Minibinder edits against a CheY-like chemotaxis protein from Povalibacter

Target sequence: MKVLIIDDHAPTRALISTWIRSLATEVREISNGRDGLSVCATFKPDIVTLDLRMRLMDGFDTLQALRAQYPDLHVVIVTQADFPDLRRKAAELGAAFFIPKDELRMLRWYLERELQRRSASVG

Starting binder, 93 residues: MTKEELVERFGSLKPLEQPREKLAAAEALLEAGGFSERVRERLLGAVAVLKFAVKILEETGDPALHISERGQRDIEEDFASLKEEMRRELAAA

The two are predicted to dock like this:
């Protein structure tokens, strides 16, 4: 399972990686949406974790572009911006799940099941 | 209520329709104990997911409002898988 982490805060990227690295064959960290979009073509992640609040590119713009260019890609929101209208908008744009940054056990739980789904699909 | 009855109650409750009741069942299963470390960790994750669903329910009236249709199916499958794993561990004990 290849995971791409898009978040402009290095300590947060490291923390996310700590929670999930045992589930992933490869983890790539990118600090902005533009580079994240570019790297998807070559890295070909199975799952993207995406922060909604980034300086250079709005996380919603990144989500929309990922969904448009990679419609089969699982995009999971992992963000500090935990407000009702932002959560609703992310779901409308096709994010699979919305996880607050202080609840990373939810992210691990979601990814563990996704690994099982991929194994059953191949078997 | 026996552990077997708690597992069946947990399994009968839909996480995105009845998150409060399912959370209570999950917490009771954790308190009862006796599951493997793997199942215990899965239950802790399920509790975190259900607590968030309860928060969203209380804020908006819809515990699934922020989850796509695909995400909702994934969550339902995840909880069904956890229920079956608990049943298998009880049968093996």
């Amino acid at each position: 399972m290849k995971v791409l982490i898009i978040d402009d805060h290095a300590p947060t990227r490291a923390l996310i990686s700590t929670w999930i690295r045992s589930l992933a064959t490869e983890v790539r960290e990118i600090s902005n949406g533009r580079d994240g979009l570019s790297v998807c073509a070559t890295f070909k992640p199975d799952i993207v974790t995406l922060d909604l609040r980034m300086r250079l590119m709005d996380g919603f713009d990144t989500l929309q572009a990922l969904r448009a260019q990679y419609p089969d890609l699982h995009v999971v929101i992992v963000t500090q911006a935990d407000f009702p209208d932002l959560r609703r908008k992310a779901a409308e744009l096709g994010a699979a799940f919305f996880i607050p940054k202080d609840e990373l056990r939810m992210l691990r739980w979601y990814l563990e099941r996704e690994l099982q789904r991929r194994s059953a699909s191949v078997g | 209520m026996t552990k077997e009855e708690l597992v069946e109650r947990f399994g009968s409750l839909k996480p995105l329709e009845q998150p409060r009741e399912k959370l209570a069942a999950a917490e009771a299963l954790l308190e009862a104990g006796g599951f493997s470390e793997r199942v215990r960790e899965r239950l802790l994750g399920a509790v975190a997911v259900l607590k968030f669903a309860v928060k969203i329910l209380e804020e908006t009236g819809d515990p699934a409002l922020h989850i796509s249709e695909r995400g909702q199916r994934d969550i339902e499958e995840d909880f069904a898988s956890l229920k079956e794993e608990m049943r298998r561990e009880l049968a093996a004990a």

The site on this CheY-like protein is a hydrophobic patch around F97, P100, M106 and W109, bordered by charged residues including D82, R87, R105, R113 and R117. The binder covers it with helix 3, helix 4 and the loop between them. All structures and binding effects described here are computed, not measured.

For the F79->L variant, the interface is predicted to bind worse. In the starting binder, F79 on helix 4 rests against target W109. The leucine design cannot be placed reliably on the target, so loss of aromatic packing is only a plausible cause.

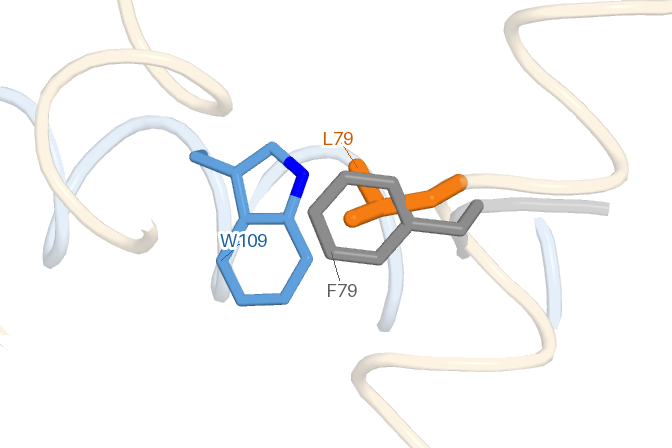
Binder edit F79->L beside target W109, with the old side chain gray, the new one orange and the target blue. Here and below, any dashes link polar atoms that lie close in one sampled model; the description keeps to bonds found in a majority of the models.

It would seem that H66->Q leaves predicted affinity much higher. The loop histidine lies against target R87 and R88 and hydrogen bonds to the R88 backbone. Glutamine instead lies against target P84 and R87, hydrogen bonding to the P84 backbone and to R87, while binder T60 also meets P84. A flexible amide that both donates and accepts probably suits this edge better. This design becomes the running best.

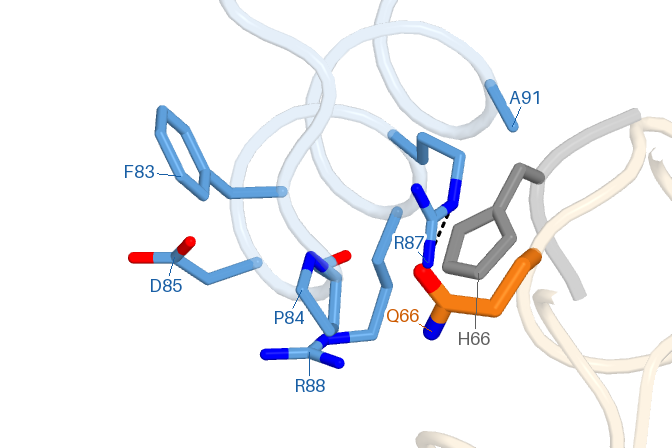
H66->Q with target F83, P84, D85, R87, R88 and A91.

Introducing A48->E into the binder sharply decreases its computed affinity. The small A48 on helix 3 sits against target R105. Glutamate might seem a natural partner for arginine, but no dependable bound arrangement emerges. There may be too little room for a long, charged side chain.

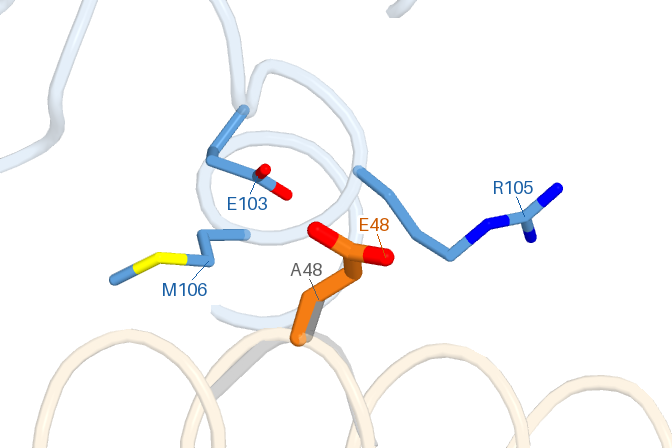
A48->E laid onto the earlier design's pose, with target E103, R105 and M106.

Binding-wise, the L44->P + V49->L + Q66->R variant is predicted to be badly impaired. The original residues touch target R105, W109 and the P84/R87 edge, respectively, and the new contacts are uncertain. Proline could distort helix 3 and arginine could repel target R87, but no single edit can be blamed.

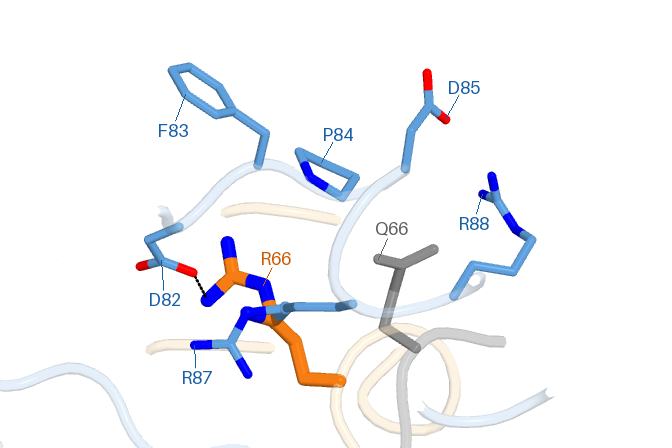
Q66->R with target D82, F83, P84, D85, R87 and R88.

Variant F52->L is modelled as a severely compromised binder. From helix 3, F52 spans target R87, P100 and M106, whereas leucine reaches only M106. Being hydrophobic is apparently not enough here, and the breadth of a ring seems to matter.

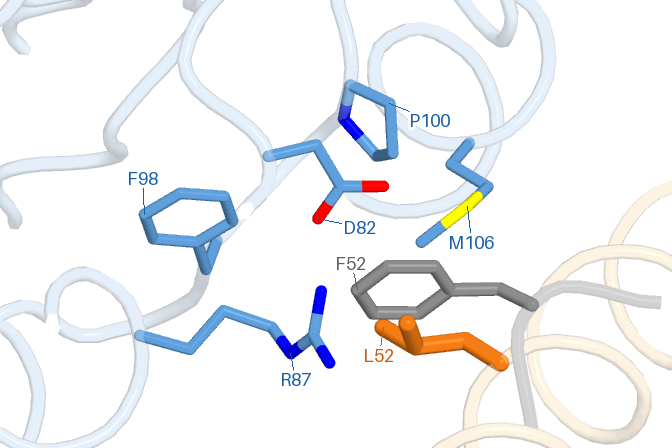
F52->L with target D82, R87, F98, P100 and M106.

For V49->L + F52->Y + R70->K, the interface is expected to bind far worse. In the running best, V49 touches target W109, F52 covers the patch around target P100, and R70 on helix 4 hydrogen bonds to target H74 and pairs with E114. The variant's position on the target is unresolved, and the effects of its edits cannot be separated.

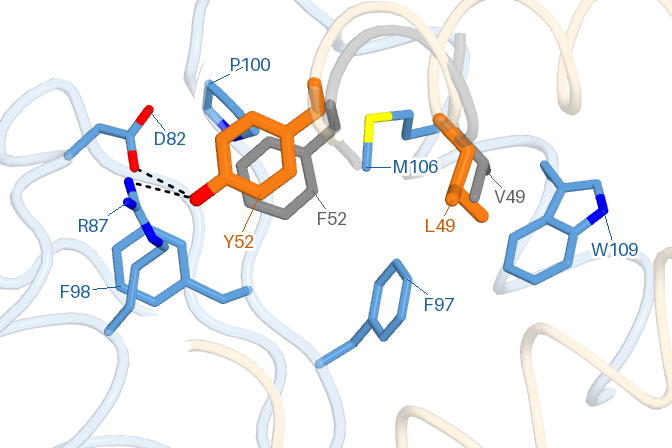
F52->Y and V49->L with target D82, R87, F97, F98, P100, M106 and W109.

K14->P + A25->V + S68->P appears to leave computed affinity higher. Binder positions 14, in a loop, and 25, on helix 2, make no lasting target contact before or after. At loop position 68, proline gives up serine's hydrogen bond to the target A96 backbone, keeps the contact with A91 and settles against A96 and F97. Nonpolar packing and a stiffer loop may explain the gain, though the other edits could contribute. All three carry forward.

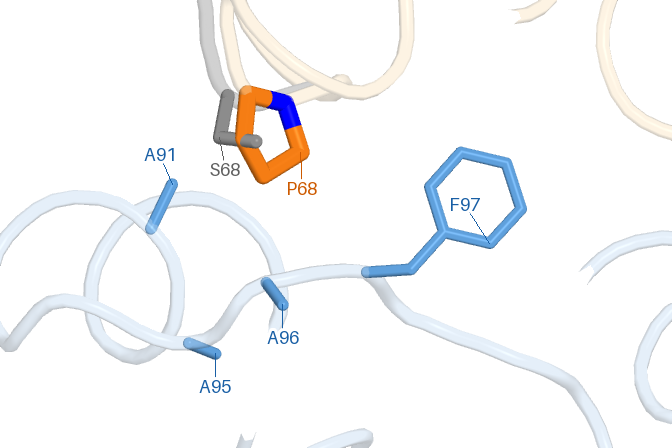
S68->P with target A91, A95, A96 and F97.

Introducing F52->Y alone leaves predicted affinity about unchanged. Tyrosine keeps the contacts with target P100 and M106 and trades R87 for D82, to which it hydrogen bonds. Set beside the leucine result, this suggests that the aromatic ring is what counts. The running best keeps F52.

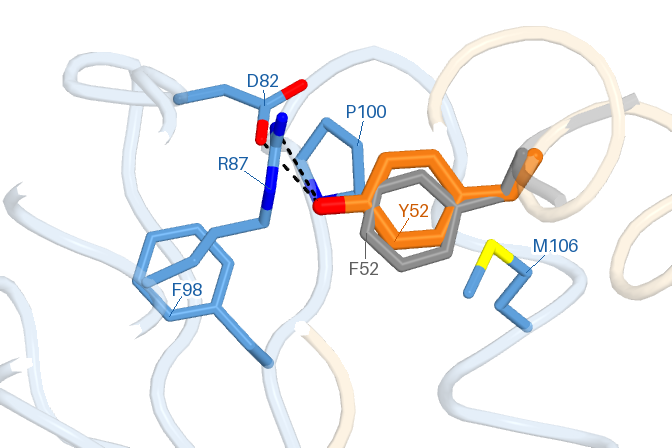
F52->Y with target D82, R87, F98, P100 and M106.

With A48->E, now made on the updated running best, modelled binding is again greatly impaired. Like alanine, the glutamate lies against target R105, but it forms no salt bridge and comes close to target E103. Repulsion from that acid is a likely cost.

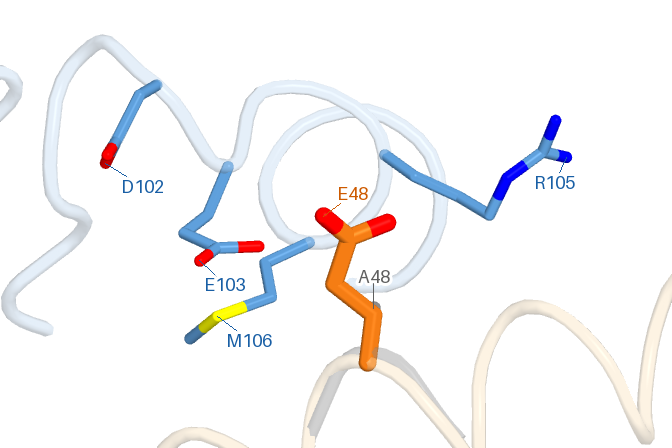
A48->E with target D102, E103, R105 and M106.

Variant E59->R is predicted to be a much weaker binder. E59 on helix 3 touches target P84 and forms a salt bridge with R87. Arginine finds a hydrogen bond to the target D82 backbone but puts positive charge beside R87, and binder Q66 loses its bond to the P84 backbone. Turning attraction into repulsion probably outweighs the new bond.

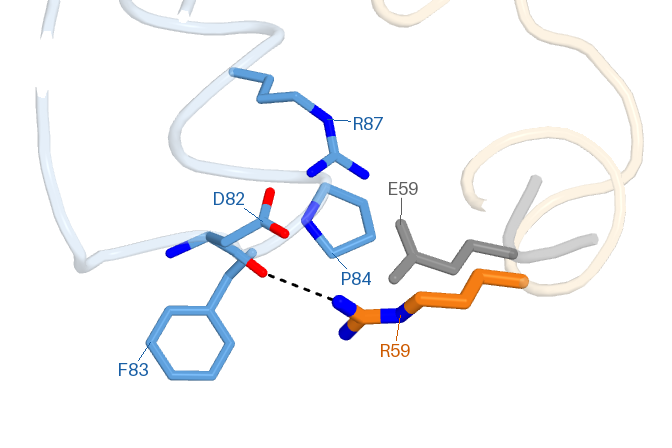
E59->R with target D82, F83, P84 and R87.

For I56->V + P68->S + E77->R, the computed interface binds far worse. Shortening I56 on helix 3 nearly removes its contact with target R87. Serine regains the hydrogen bond to the target A96 backbone at the expense of proline's packing. On helix 4, E77's salt bridge to target R113 gives way to an arginine near the like-charged R117. Any of these could contribute.

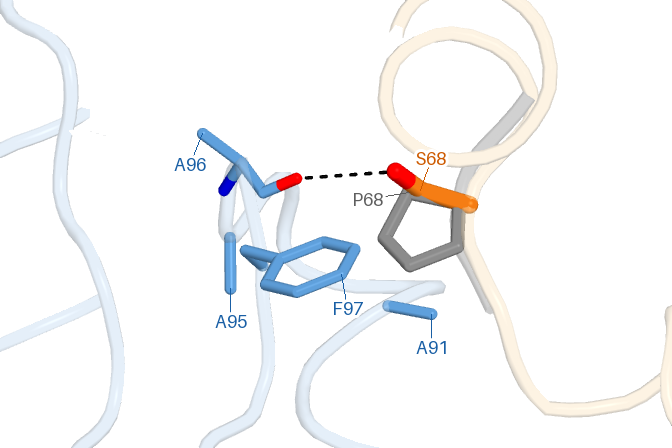
P68->S with target A91, A95, A96 and F97.

It would seem that K55->E leaves predicted affinity much lower. K55 on helix 3 pairs with target D82, although it also sits near the positive R87. Glutamate replaces that salt bridge with one acid facing another, and binder E59 and Q66 each lose an interaction with target P84. Complementing D82 appears to matter more than avoiding R87.

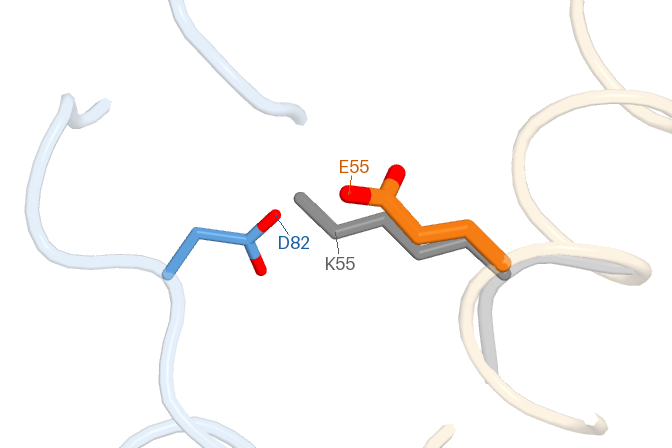
K55->E with target D82.

Introducing E41->T leaves modelled affinity roughly where it was. E41 on helix 3 forms a salt bridge with target R105, while threonine only grazes target E112. That salt bridge seems dispensable, perhaps because water competes for charges at the rim of an interface. The running best retains E41.

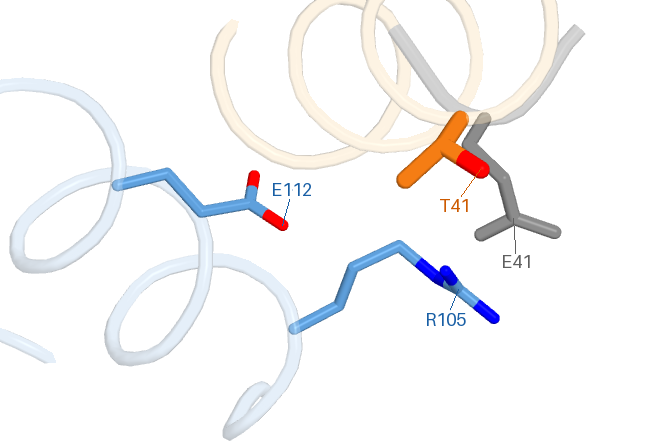
E41->T with target R105 and E112.

Binding-wise, the D78->Y variant is computed to be strongly impaired. D78 on helix 4 hydrogen bonds to target W109 and fits against both W109 and R113. Tyrosine keeps only the packing against W109. A short acid probably suits the tryptophan's NH and the nearby arginine better than a bulky ring does.

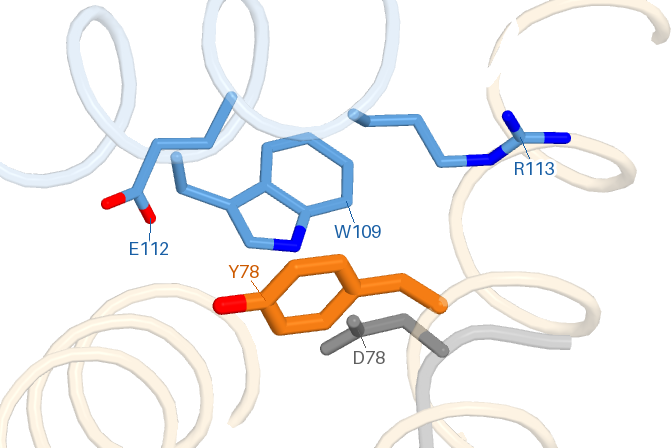
D78->Y with target W109, E112 and R113.

Variant L65->K is predicted to be an improved binder. Leucine and lysine at this loop position both merely brush target R88, so the contacts do not explain the gain. A charged side chain may simply be more at home facing solvent. This design becomes the running best.

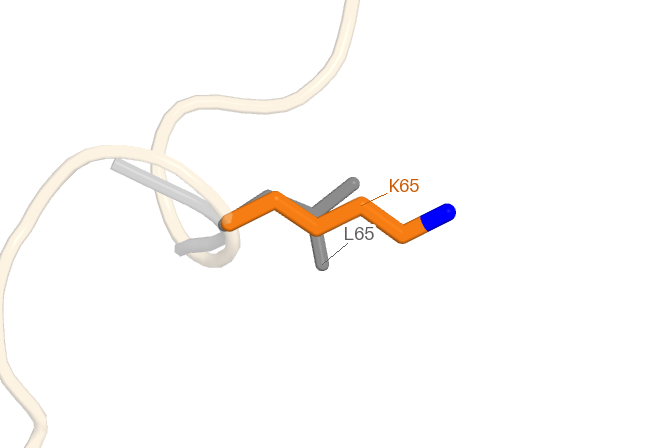
L65->K, with no target residue near enough to be drawn.

For E41->K + E59->S + G71->F, the interface is expected to bind far worse. Lysine loses E41's pairing with target R105, and serine reduces E59's salt bridge with target R87 to a hydrogen bond. On helix 4, G71 skims target A96 and F97, whereas phenylalanine leans on Y110. Binder F52 and I56 also leave target R87, and binder K55 loses its salt bridge to D82. The added bulk may shift the binder, but its effect is not isolated.

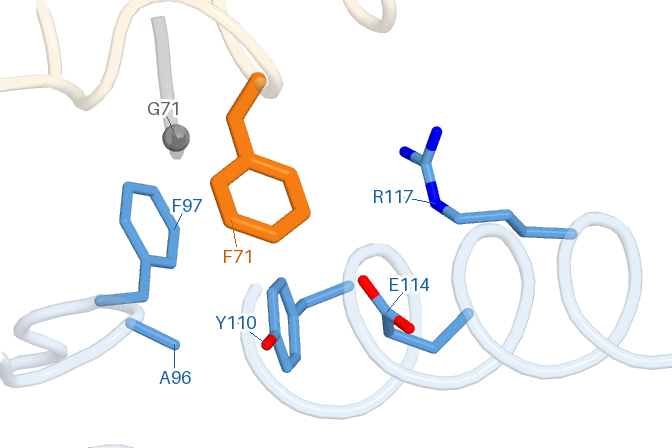
G71->F with target A96, F97, Y110, E114 and R117.

The best design overall carries K14->P + A25->V + L65->K + H66->Q + S68->P. Its interface is modelled with confidence, and it is predicted to bind far better than the starting binder.

Final sequence: MTKEELVERFGSLPPLEQPREKLAVAEALLEAGGFSERVRERLLGAVAVLKFAVKILEETGDPAKQIPERGQRDIEEDFASLKEEMRRELAAA

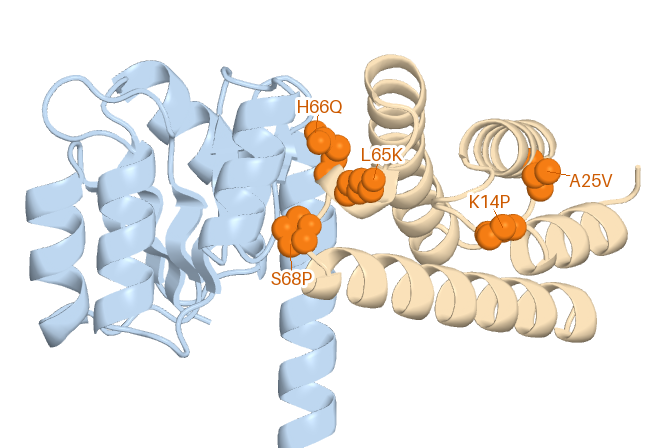
The whole final complex, with the target pale blue, the binder pale orange and side chains that differ from the start as orange spheres.

Against this target, the predictions favor a helix 3 with an aromatic ring, phenylalanine or tyrosine, at position 52 over target P100 and M106. Beside it they favor matched charges, with binder K55 facing target D82 and binder E59 facing target R87, which I56 also supports. In the binder loop, they favor glutamine at 66 for hydrogen bonding to target P84 and R87, and lysine at 65 for reasons that remain unclear. Proline at 68 fits against target A91 and A95 to F97, though its benefit is seen only together with K14->P + A25->V.

On helix 4, the predictions favor keeping the short acid D78 against target W109 and the aromatic F79 next to it. Binder V49, I67 and I75 supply further nonpolar contact around target F97 and W109, though none is tested alone, and position 41 tolerates threonine. The binder changes to avoid are glutamate at 48, reversed charges at 55 or 59, leucine in place of the rings at 52 or 79, and tyrosine at 78.